The target is the acetolactate synthase small subunit from Bacillales.

Target sequence: MTKRVVTALVQNQNGIFTRLMGMFHKHQYRIESLAVAVAYPELKDVSKMSVILEVEDDHKFLQLVKQVNKQVDVLFVTEVTDELFIERELALMKKFLV

Starting binder, a nanobody (VHH) numbered sequentially along its chain: EVQLVESGGGLVQAGGSLRLSCAASGFTFSKYLMGWYRQAPGKQRVVVASISNFDNKRYPDSVKGRFTISRDNAKNTVYLQMNSLKPEDTAVYYCAKEDLGISGIYHHWGQGTQVTVSS

Here is the predicted structure of the unmutated complex.
């Protein structure tokens, strides 16, 4: 089991979060964490969603990312590995902890 | 190294138009979310247009209908067409490569191009 991160910008309408969570549940992904925040104060109704998933099969995970990208209210989606986010987050923390 | 170079700024009369360009290098341009931001003197830098790698475009209400973002992945270039310009659009305009993180959105900025709209 490996952790993977899906980060998306979504138009917050038409039950987008319920639809995405249902998609993850249908494919039996275990959700470790979910965060939703305003992406830009100037862009009304646009949210950033970050989901950490445990996955066994990278092929199934990439297909899930493609399915998320096809949703009408998804504006942008990317997948990242934990290593990439960890490196970026640690670099930022180091800059502020001095 | 990520490099973003803006051009096309200048002085224009109110009601006029300008087209900004942003030449990008040092990353796989077609994979990334790109944006245009502006900063007026004494103000915070704020987004005026966002474009995804699939051409999903968003604008704040202050510029919607007047500004159009576009991209040309073959030329690694992002554009901002600005029409019906107003004096309040006077600012330094910045191109941005945007990386979505868990804790925030990380920006790589260009050096900016000045837009001045006279009444």
């Amino acid at each position: 089991m490996t952790k993977r991160v899906v980060t998306a910008l979504v138009q917050n309408q038409n039950g987008i979060f319920t639809r995405l969570m249902g998609m993850f549940h249908k494919h039996q992904y275990r959700i470790e964490s979910l965060a939703v925040a305003v992406a830009y104060p100037e862009l009304k109704d646009v949210s950033k969603m970050s989901v950490i998933l445990e996955v066994e099969d990278d092929h199934k995970f990439l297909q899930l990312v493609k399915q998320v990208n096809k949703q009408v209210d998804v504006l942008f989606v990317t997948e990242v590995t934990d290593e990439l986010f960890i490196e970026r987050e640690l670099a930022l923390m180091k800059k502020f902890l001095v | 190294e990520v490099q973003l170079v803006e051009s096309g700024g200048g002085l224009v009369q109110a009601g006029g138009s300008l087209r900004l360009s942003c030449a990008a290098s040092g990353f796989t341009f077609s994979k990334y979310l790109m944006g245009w931001y502006r900063q007026a003197p004494g103000k915070q830098r704020v987004v005026v247009a966002s474009i995804s790698n699939f051409d999903n475009k968003r604008y704040p209400d202050s510029v919607k209908g007047r500004f159009t973002i576009s991209r040309d992945n073959a030329k690694n270039t992002v554009y901002l067409q600005m029409n019906s310009l107003k004096p309040e659009d006077t600012a330094v305009y910045y191109c941005a490569k945007e990386d979505l993180g868990i804790s925030g959105i990380y920006h790589h900025w260009g050096q900016g191009t000045q837009v001045t709209v006279s009444s």

All structures and outcomes here are computed predictions; none was measured in an experiment.

## Round 1: Arg58 to Gly

Does Arg58 to Gly, in the binder's CDR2, increase binding, decrease it or leave it unchanged? Predicted binding decreases, so the starting design remains the incumbent.

Arginine hydrogen-bonds to target Gln11 and rests against target Val46 and Leu75. The glycine variant has no reliable modelled pose, perhaps because no side chain is left to cover that hydrophobic patch.

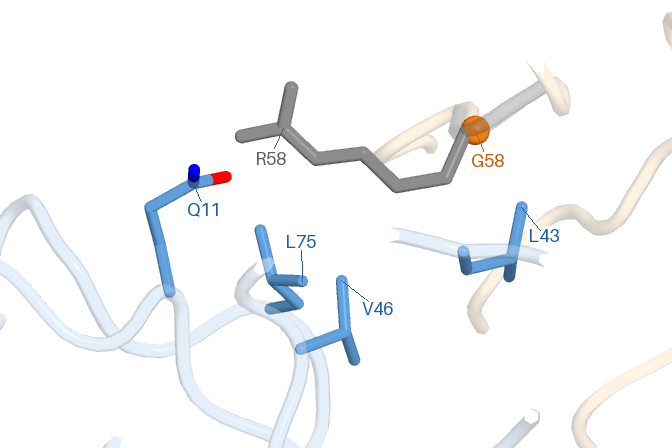
Arg58 to Gly, laid onto the earlier design's pose, with the old side chain gray, the new residue orange and target Gln11, Leu43, Val46 and Leu75 blue. These views use one predicted model apiece and draw its polar contacts as dashes; the discussion ignores those that don't recur across predictions.

## Round 2: Asp99 to Tyr

Is the binder worse than the incumbent after Asp99 to Tyr in CDR3? No, it is predicted to bind about the same, and aspartate stays.

Aspartate forms a salt bridge with target Arg88. Tyrosine gives that up and leans on target Asp82, while binder Leu100 gains a backbone hydrogen bond to target Thr7. The trade appears roughly even.

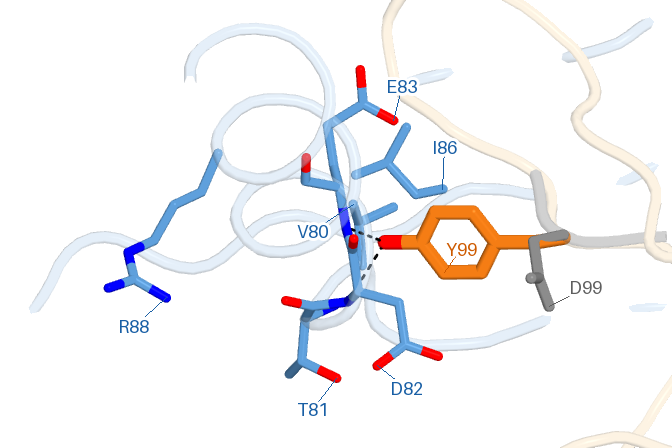
Asp99 to Tyr, with target residues including Asp82, Ile86 and Arg88.

## Round 3: Leu33 to Arg

What does Leu33 to Arg, in CDR1, do to affinity? It lowers predicted affinity sharply, and leucine stays.

Leucine lies against target Leu9 and Phe76; with arginine, the complex cannot be placed with confidence. Burying a charge against two hydrophobic side chains is the likely cost.

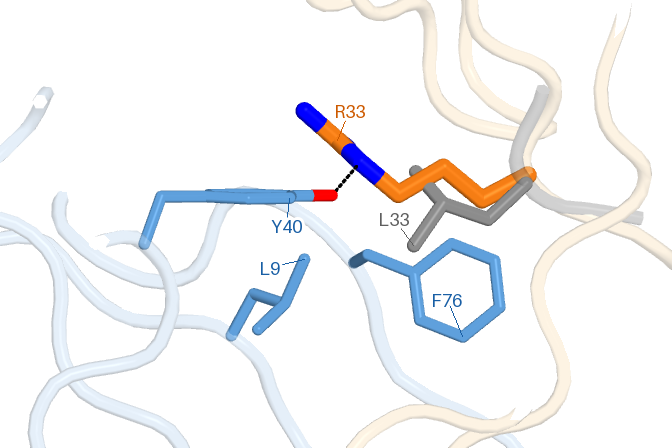
Leu33 to Arg, with target Leu9, Tyr40 and Phe76.

## Round 4: Tyr106 to Pro

Does Tyr106 to Pro, in CDR3, weaken or strengthen the binder's grip? It greatly weakens the modelled grip and is dropped.

Tyrosine rests on target Arg88, whereas the proline variant finds no convincing pose. Proline both removes the aromatic ring and restricts the backbone, and either could be responsible.

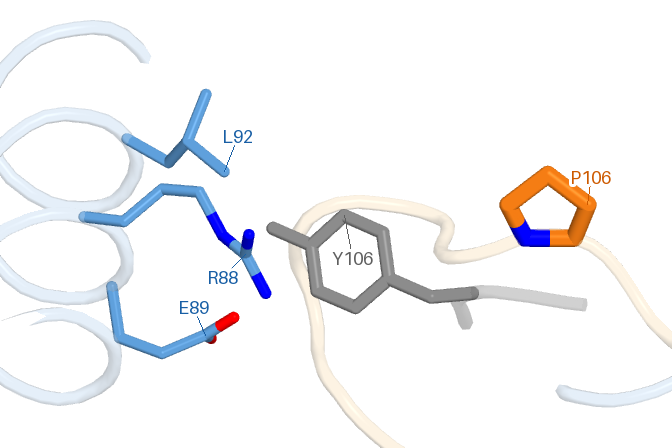
Tyr106 to Pro, with target Arg88, Glu89 and Leu92.

## Round 5: Lys31 to Ile

Is Lys31 to Ile, in CDR1, a favorable change for binding? No, it is predicted to be unfavorable, so lysine stays.

Lysine only grazes target Phe76, yet isoleucine leaves the binder's placement uncertain. So faint a contact does not explain the loss.

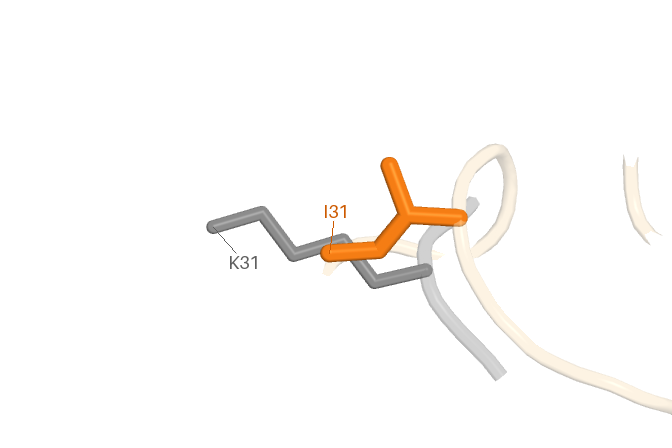
Lys31 to Ile, with no target residue close enough to draw.

## Round 6: Ser103 to Phe

Is binding increased, decreased or unchanged by Ser103 to Phe in CDR3? Computed binding is decreased, and the incumbent stands.

Serine has no steady target contact in this design, and the variant has no dependable pose. A bulky ring may be hard to accommodate at this point in the loop.

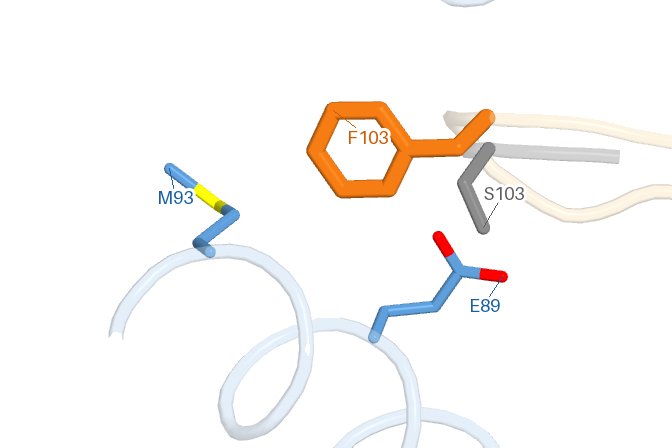
Ser103 to Phe, with target Glu89 and Met93.

## Round 7: Arg58 to Leu

Does Arg58 to Leu, in CDR2, make a worse binder than the incumbent? No, the variant is predicted to bind better and becomes the incumbent.

Leucine gives up the hydrogen bond to target Gln11, keeps target Val46 and Leu75, and adds target Leu43, which binder Val47 stops touching. Elsewhere, binder Ser50 gains a hydrogen bond to target Tyr40, and binder Leu100 and Ile102 settle against target Lys48 and Glu89, respectively. Taken with the glycine result, this suggests that position 58 benefits from a side chain that covers the patch, preferably a nonpolar one.

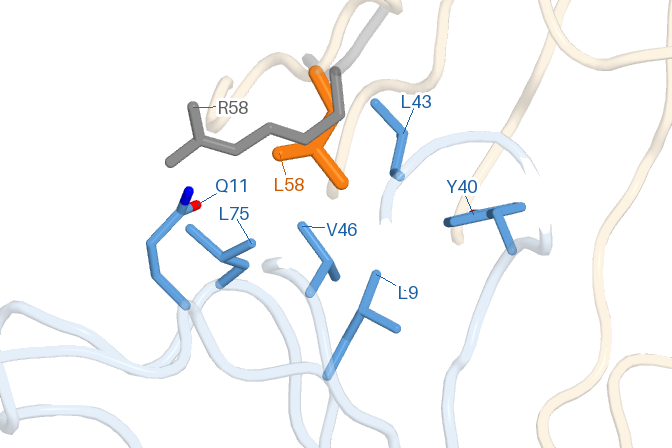
Arg58 to Leu, with target residues including Gln11, Leu43, Val46 and Leu75.

## Round 8: Ser103 to Gly

What happens to affinity with Ser103 to Gly in CDR3? Predicted affinity holds steady, and serine is retained.

In the current incumbent, Ser103 makes a backbone hydrogen bond to target Glu89, while glycine has no lasting contact. That bond seems dispensable, and the position appears to tolerate shrinking better than the bulk of phenylalanine.

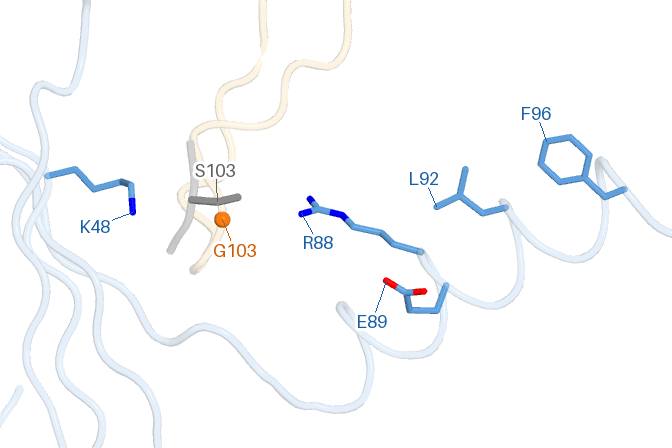
Ser103 to Gly, with target residues including Arg88, Glu89 and Leu92.

## Round 9: Leu100 to Gln

Does Leu100 to Gln, in CDR3, loosen or tighten the grip? It loosens the predicted grip, so leucine stays.

Leucine nestles among target Thr7, Ala8, Leu9, Lys48 and Phe76. Glutamine keeps only the Leu9 packing and hydrogen-bonds to Lys48. Binder Val47 and Gly104 gain backbone hydrogen bonds, but binder Leu33, Ile102 and Ile105 each lose a contact. The new polar bonds apparently cannot repay the lost packing.

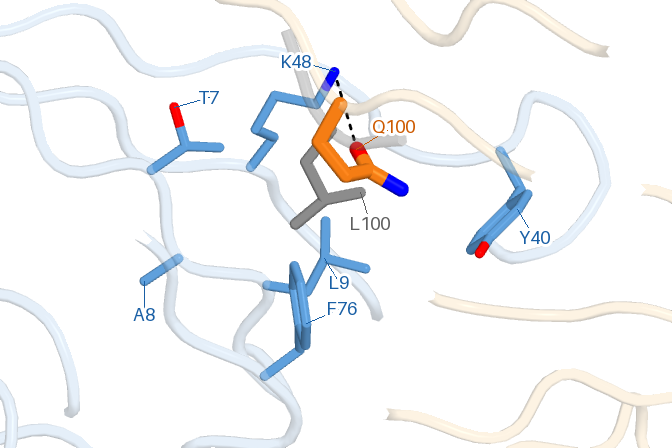
Leu100 to Gln, with target residues including Thr7, Leu9, Lys48 and Phe76.

## Round 10: Leu100 to Phe

Is Leu100 to Phe a favorable substitution? No, it is computed to be unfavorable for binding and is set aside.

Phenylalanine keeps leucine's partners except target Ala8. Binder Val47 gains a backbone hydrogen bond to target Glu42, but binder Leu33 loses target Leu9. Shape probably matters here as well as hydrophobicity.

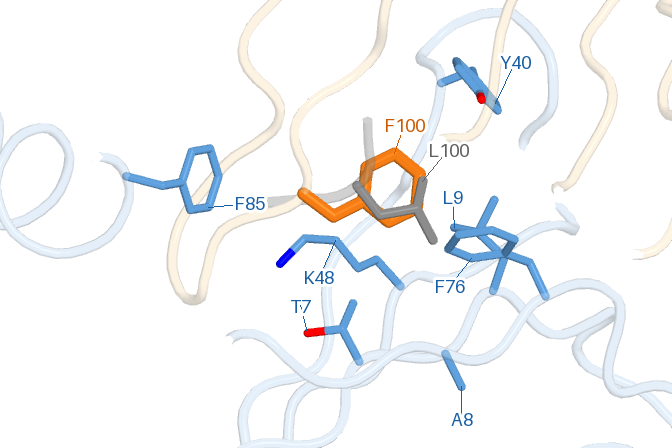
Leu100 to Phe, with target residues including Ala8, Leu9, Lys48 and Phe76.

## Round 11: Gly101 to Asp

Does binding rise, fall or stay level with Gly101 to Asp in CDR3? Predicted binding falls, and the incumbent is unchanged.

Aspartate keeps glycine's backbone hydrogen bond to target Lys48 and adds a salt bridge to target Arg88, while binder Val47 again bonds to target Glu42. However, binder Leu100, Ile102 and Ser103 lose their contacts with target Ala8, Val5 and Glu89, respectively. The charge pair may come at the expense of the loop's overall fit.

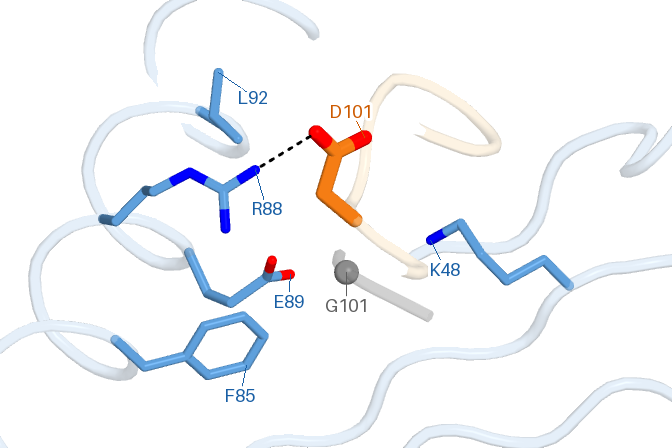
Gly101 to Asp, with target residues including Lys48, Phe85, Arg88 and Glu89.

## Round 12: Gly101 to Leu

Is the binder worse off after Gly101 to Leu? No, it is expected to bind better, and it takes over as incumbent.

Leucine preserves the backbone bond to target Lys48 and adds packing against target Phe85 and Glu89. Binder Leu100 loses target Ala8, and binder Tyr106 loses target Phe85. A nonpolar side chain seems to suit this helix face better than aspartate, whose charge would sit near Glu89's.

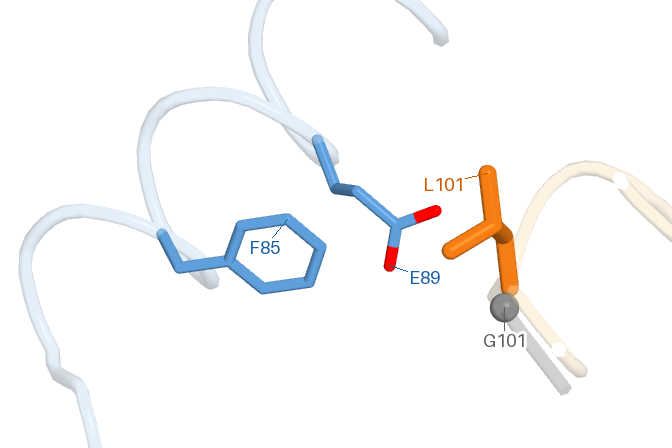
Gly101 to Leu, with target Phe85 and Glu89.

## Round 13: Phe54 to Tyr

What does Phe54 to Tyr, in CDR2, do to affinity? Nothing meaningful in the prediction, so phenylalanine stays.

Phenylalanine just brushes target Asn69, while tyrosine both rests against it and hydrogen-bonds to it. Binder Pro60 loses contact with target Leu43. The new bond may be worth little more than the bonds to water it replaces.

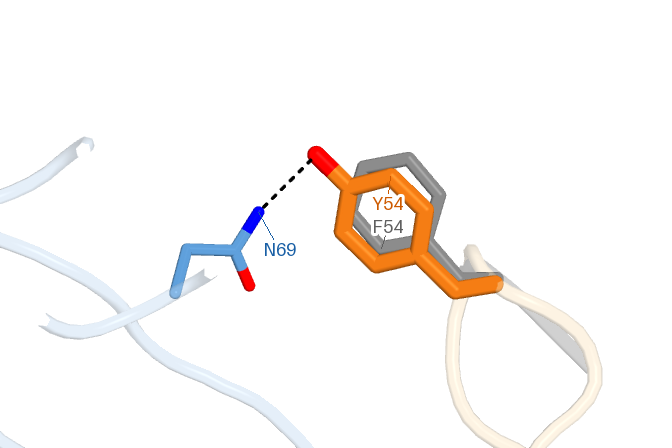
Phe54 to Tyr, with target Asn69.

## Round 14: Lys31 to Leu

Does Lys31 to Leu, in CDR1, weaken or strengthen the grip? Neither: the modelled grip is essentially unchanged, and lysine remains.

Both side chains merely skim target Phe76, and binder Pro60 again loses target Leu43. The contacts do not reveal why leucine is tolerated when isoleucine, in an earlier design, is not.

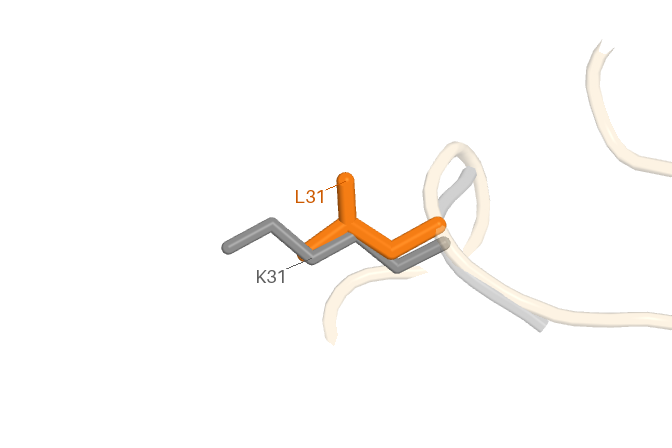
Lys31 to Leu, with no target residue near enough to show.

## Round 15: Gly104 to Trp

Is Gly104 to Trp, in CDR3, favorable for binding? No, it is predicted to be strongly unfavorable, and glycine stays.

Glycine hardly reaches target Lys48. Tryptophan presses on both Lys48 and target Ala39, but binder Pro60, Leu100 and Ile102 lose their packing against target Leu43, Lys48 and Val5, respectively. The large ring probably pushes the loop out of place.

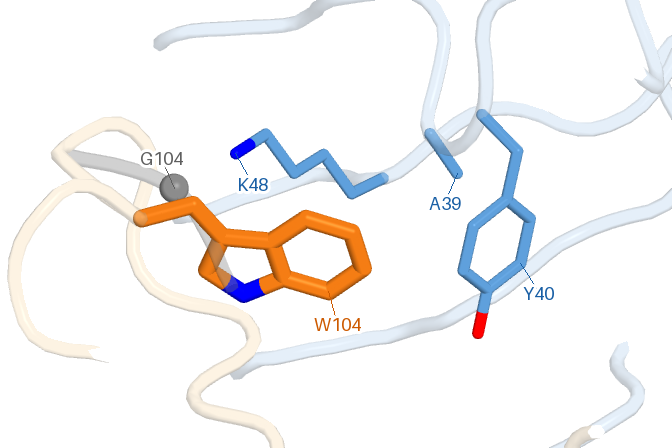
Gly104 to Trp, with target Ala39, Tyr40 and Lys48.

## Round 16: Tyr32 to Ser

Does Tyr32 to Ser, in CDR1, increase binding, decrease it or leave it unchanged? Predicted binding increases, and the substitution is kept.

Tyrosine and serine each make only glancing contact with target Phe76, so the contacts leave this gain unexplained.

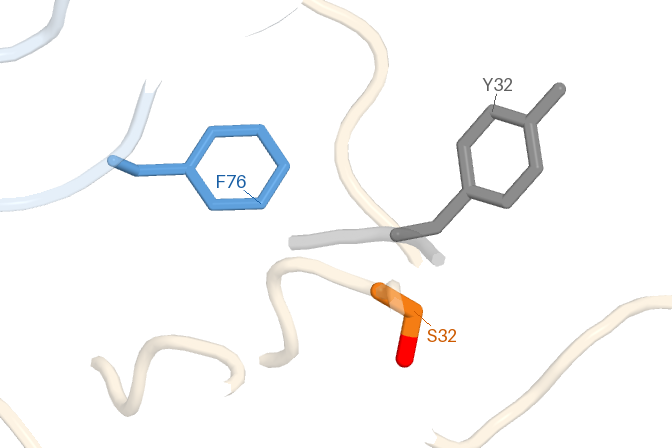
Tyr32 to Ser, with target Phe76.

## What this target wants

The best design overall carries Tyr32 to Ser, Arg58 to Leu and Gly101 to Leu. It is predicted to bind far better than the start, with a confidently modelled interface.

Final sequence: EVQLVESGGGLVQAGGSLRLSCAASGFTFSKSLMGWYRQAPGKQRVVVASISNFDNKLYPDSVKGRFTISRDNAKNTVYLQMNSLKPEDTAVYYCAKEDLLISGIYHHWGQGTQVTVSS

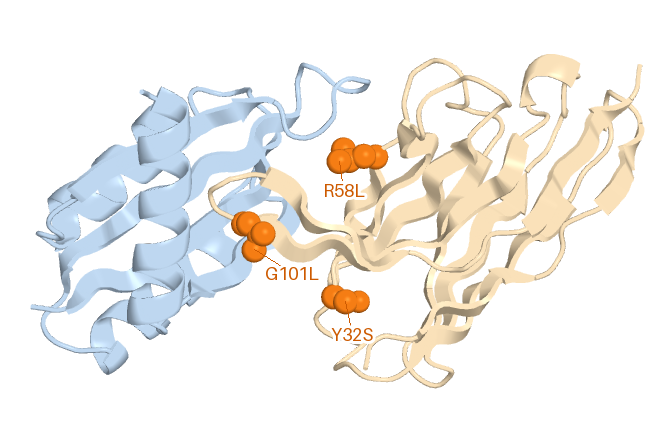
The final complex, with the target pale blue, the binder pale orange and the side chains that differ from the start as orange spheres.

The predictions favor leucine at four binder positions. Leu33 covers target Leu9 and Phe76, and Leu58 covers target Leu43, Val46 and Leu75. In CDR3, Leu100 meets target Thr7, Lys48 and Phe76, and Leu101 meets target Phe85 and Glu89. Beside them, binder Ile102, never varied here, reaches target Val5, Ser50, Ile52, Glu89 and Met93.

Modelled hydrogen bonds complement this packing. Binder Ser50 and Glu98 bond to target Tyr40, and binder Ser52 and Asn56 to the backbone of target Leu75. The binder's backbone from 101 to 103 engages target Lys48 and Glu89.

The predictions also favor small binder residues at 103 and 104 and, for unclear reasons, serine over tyrosine at 32. They disfavor arginine at 33, aspartate at 101, glycine at 58, glutamine or phenylalanine at 100, proline at 106 and isoleucine at 31. Against this target, an extra salt bridge or a bigger ring is not expected to help if it unsettles the packing around it.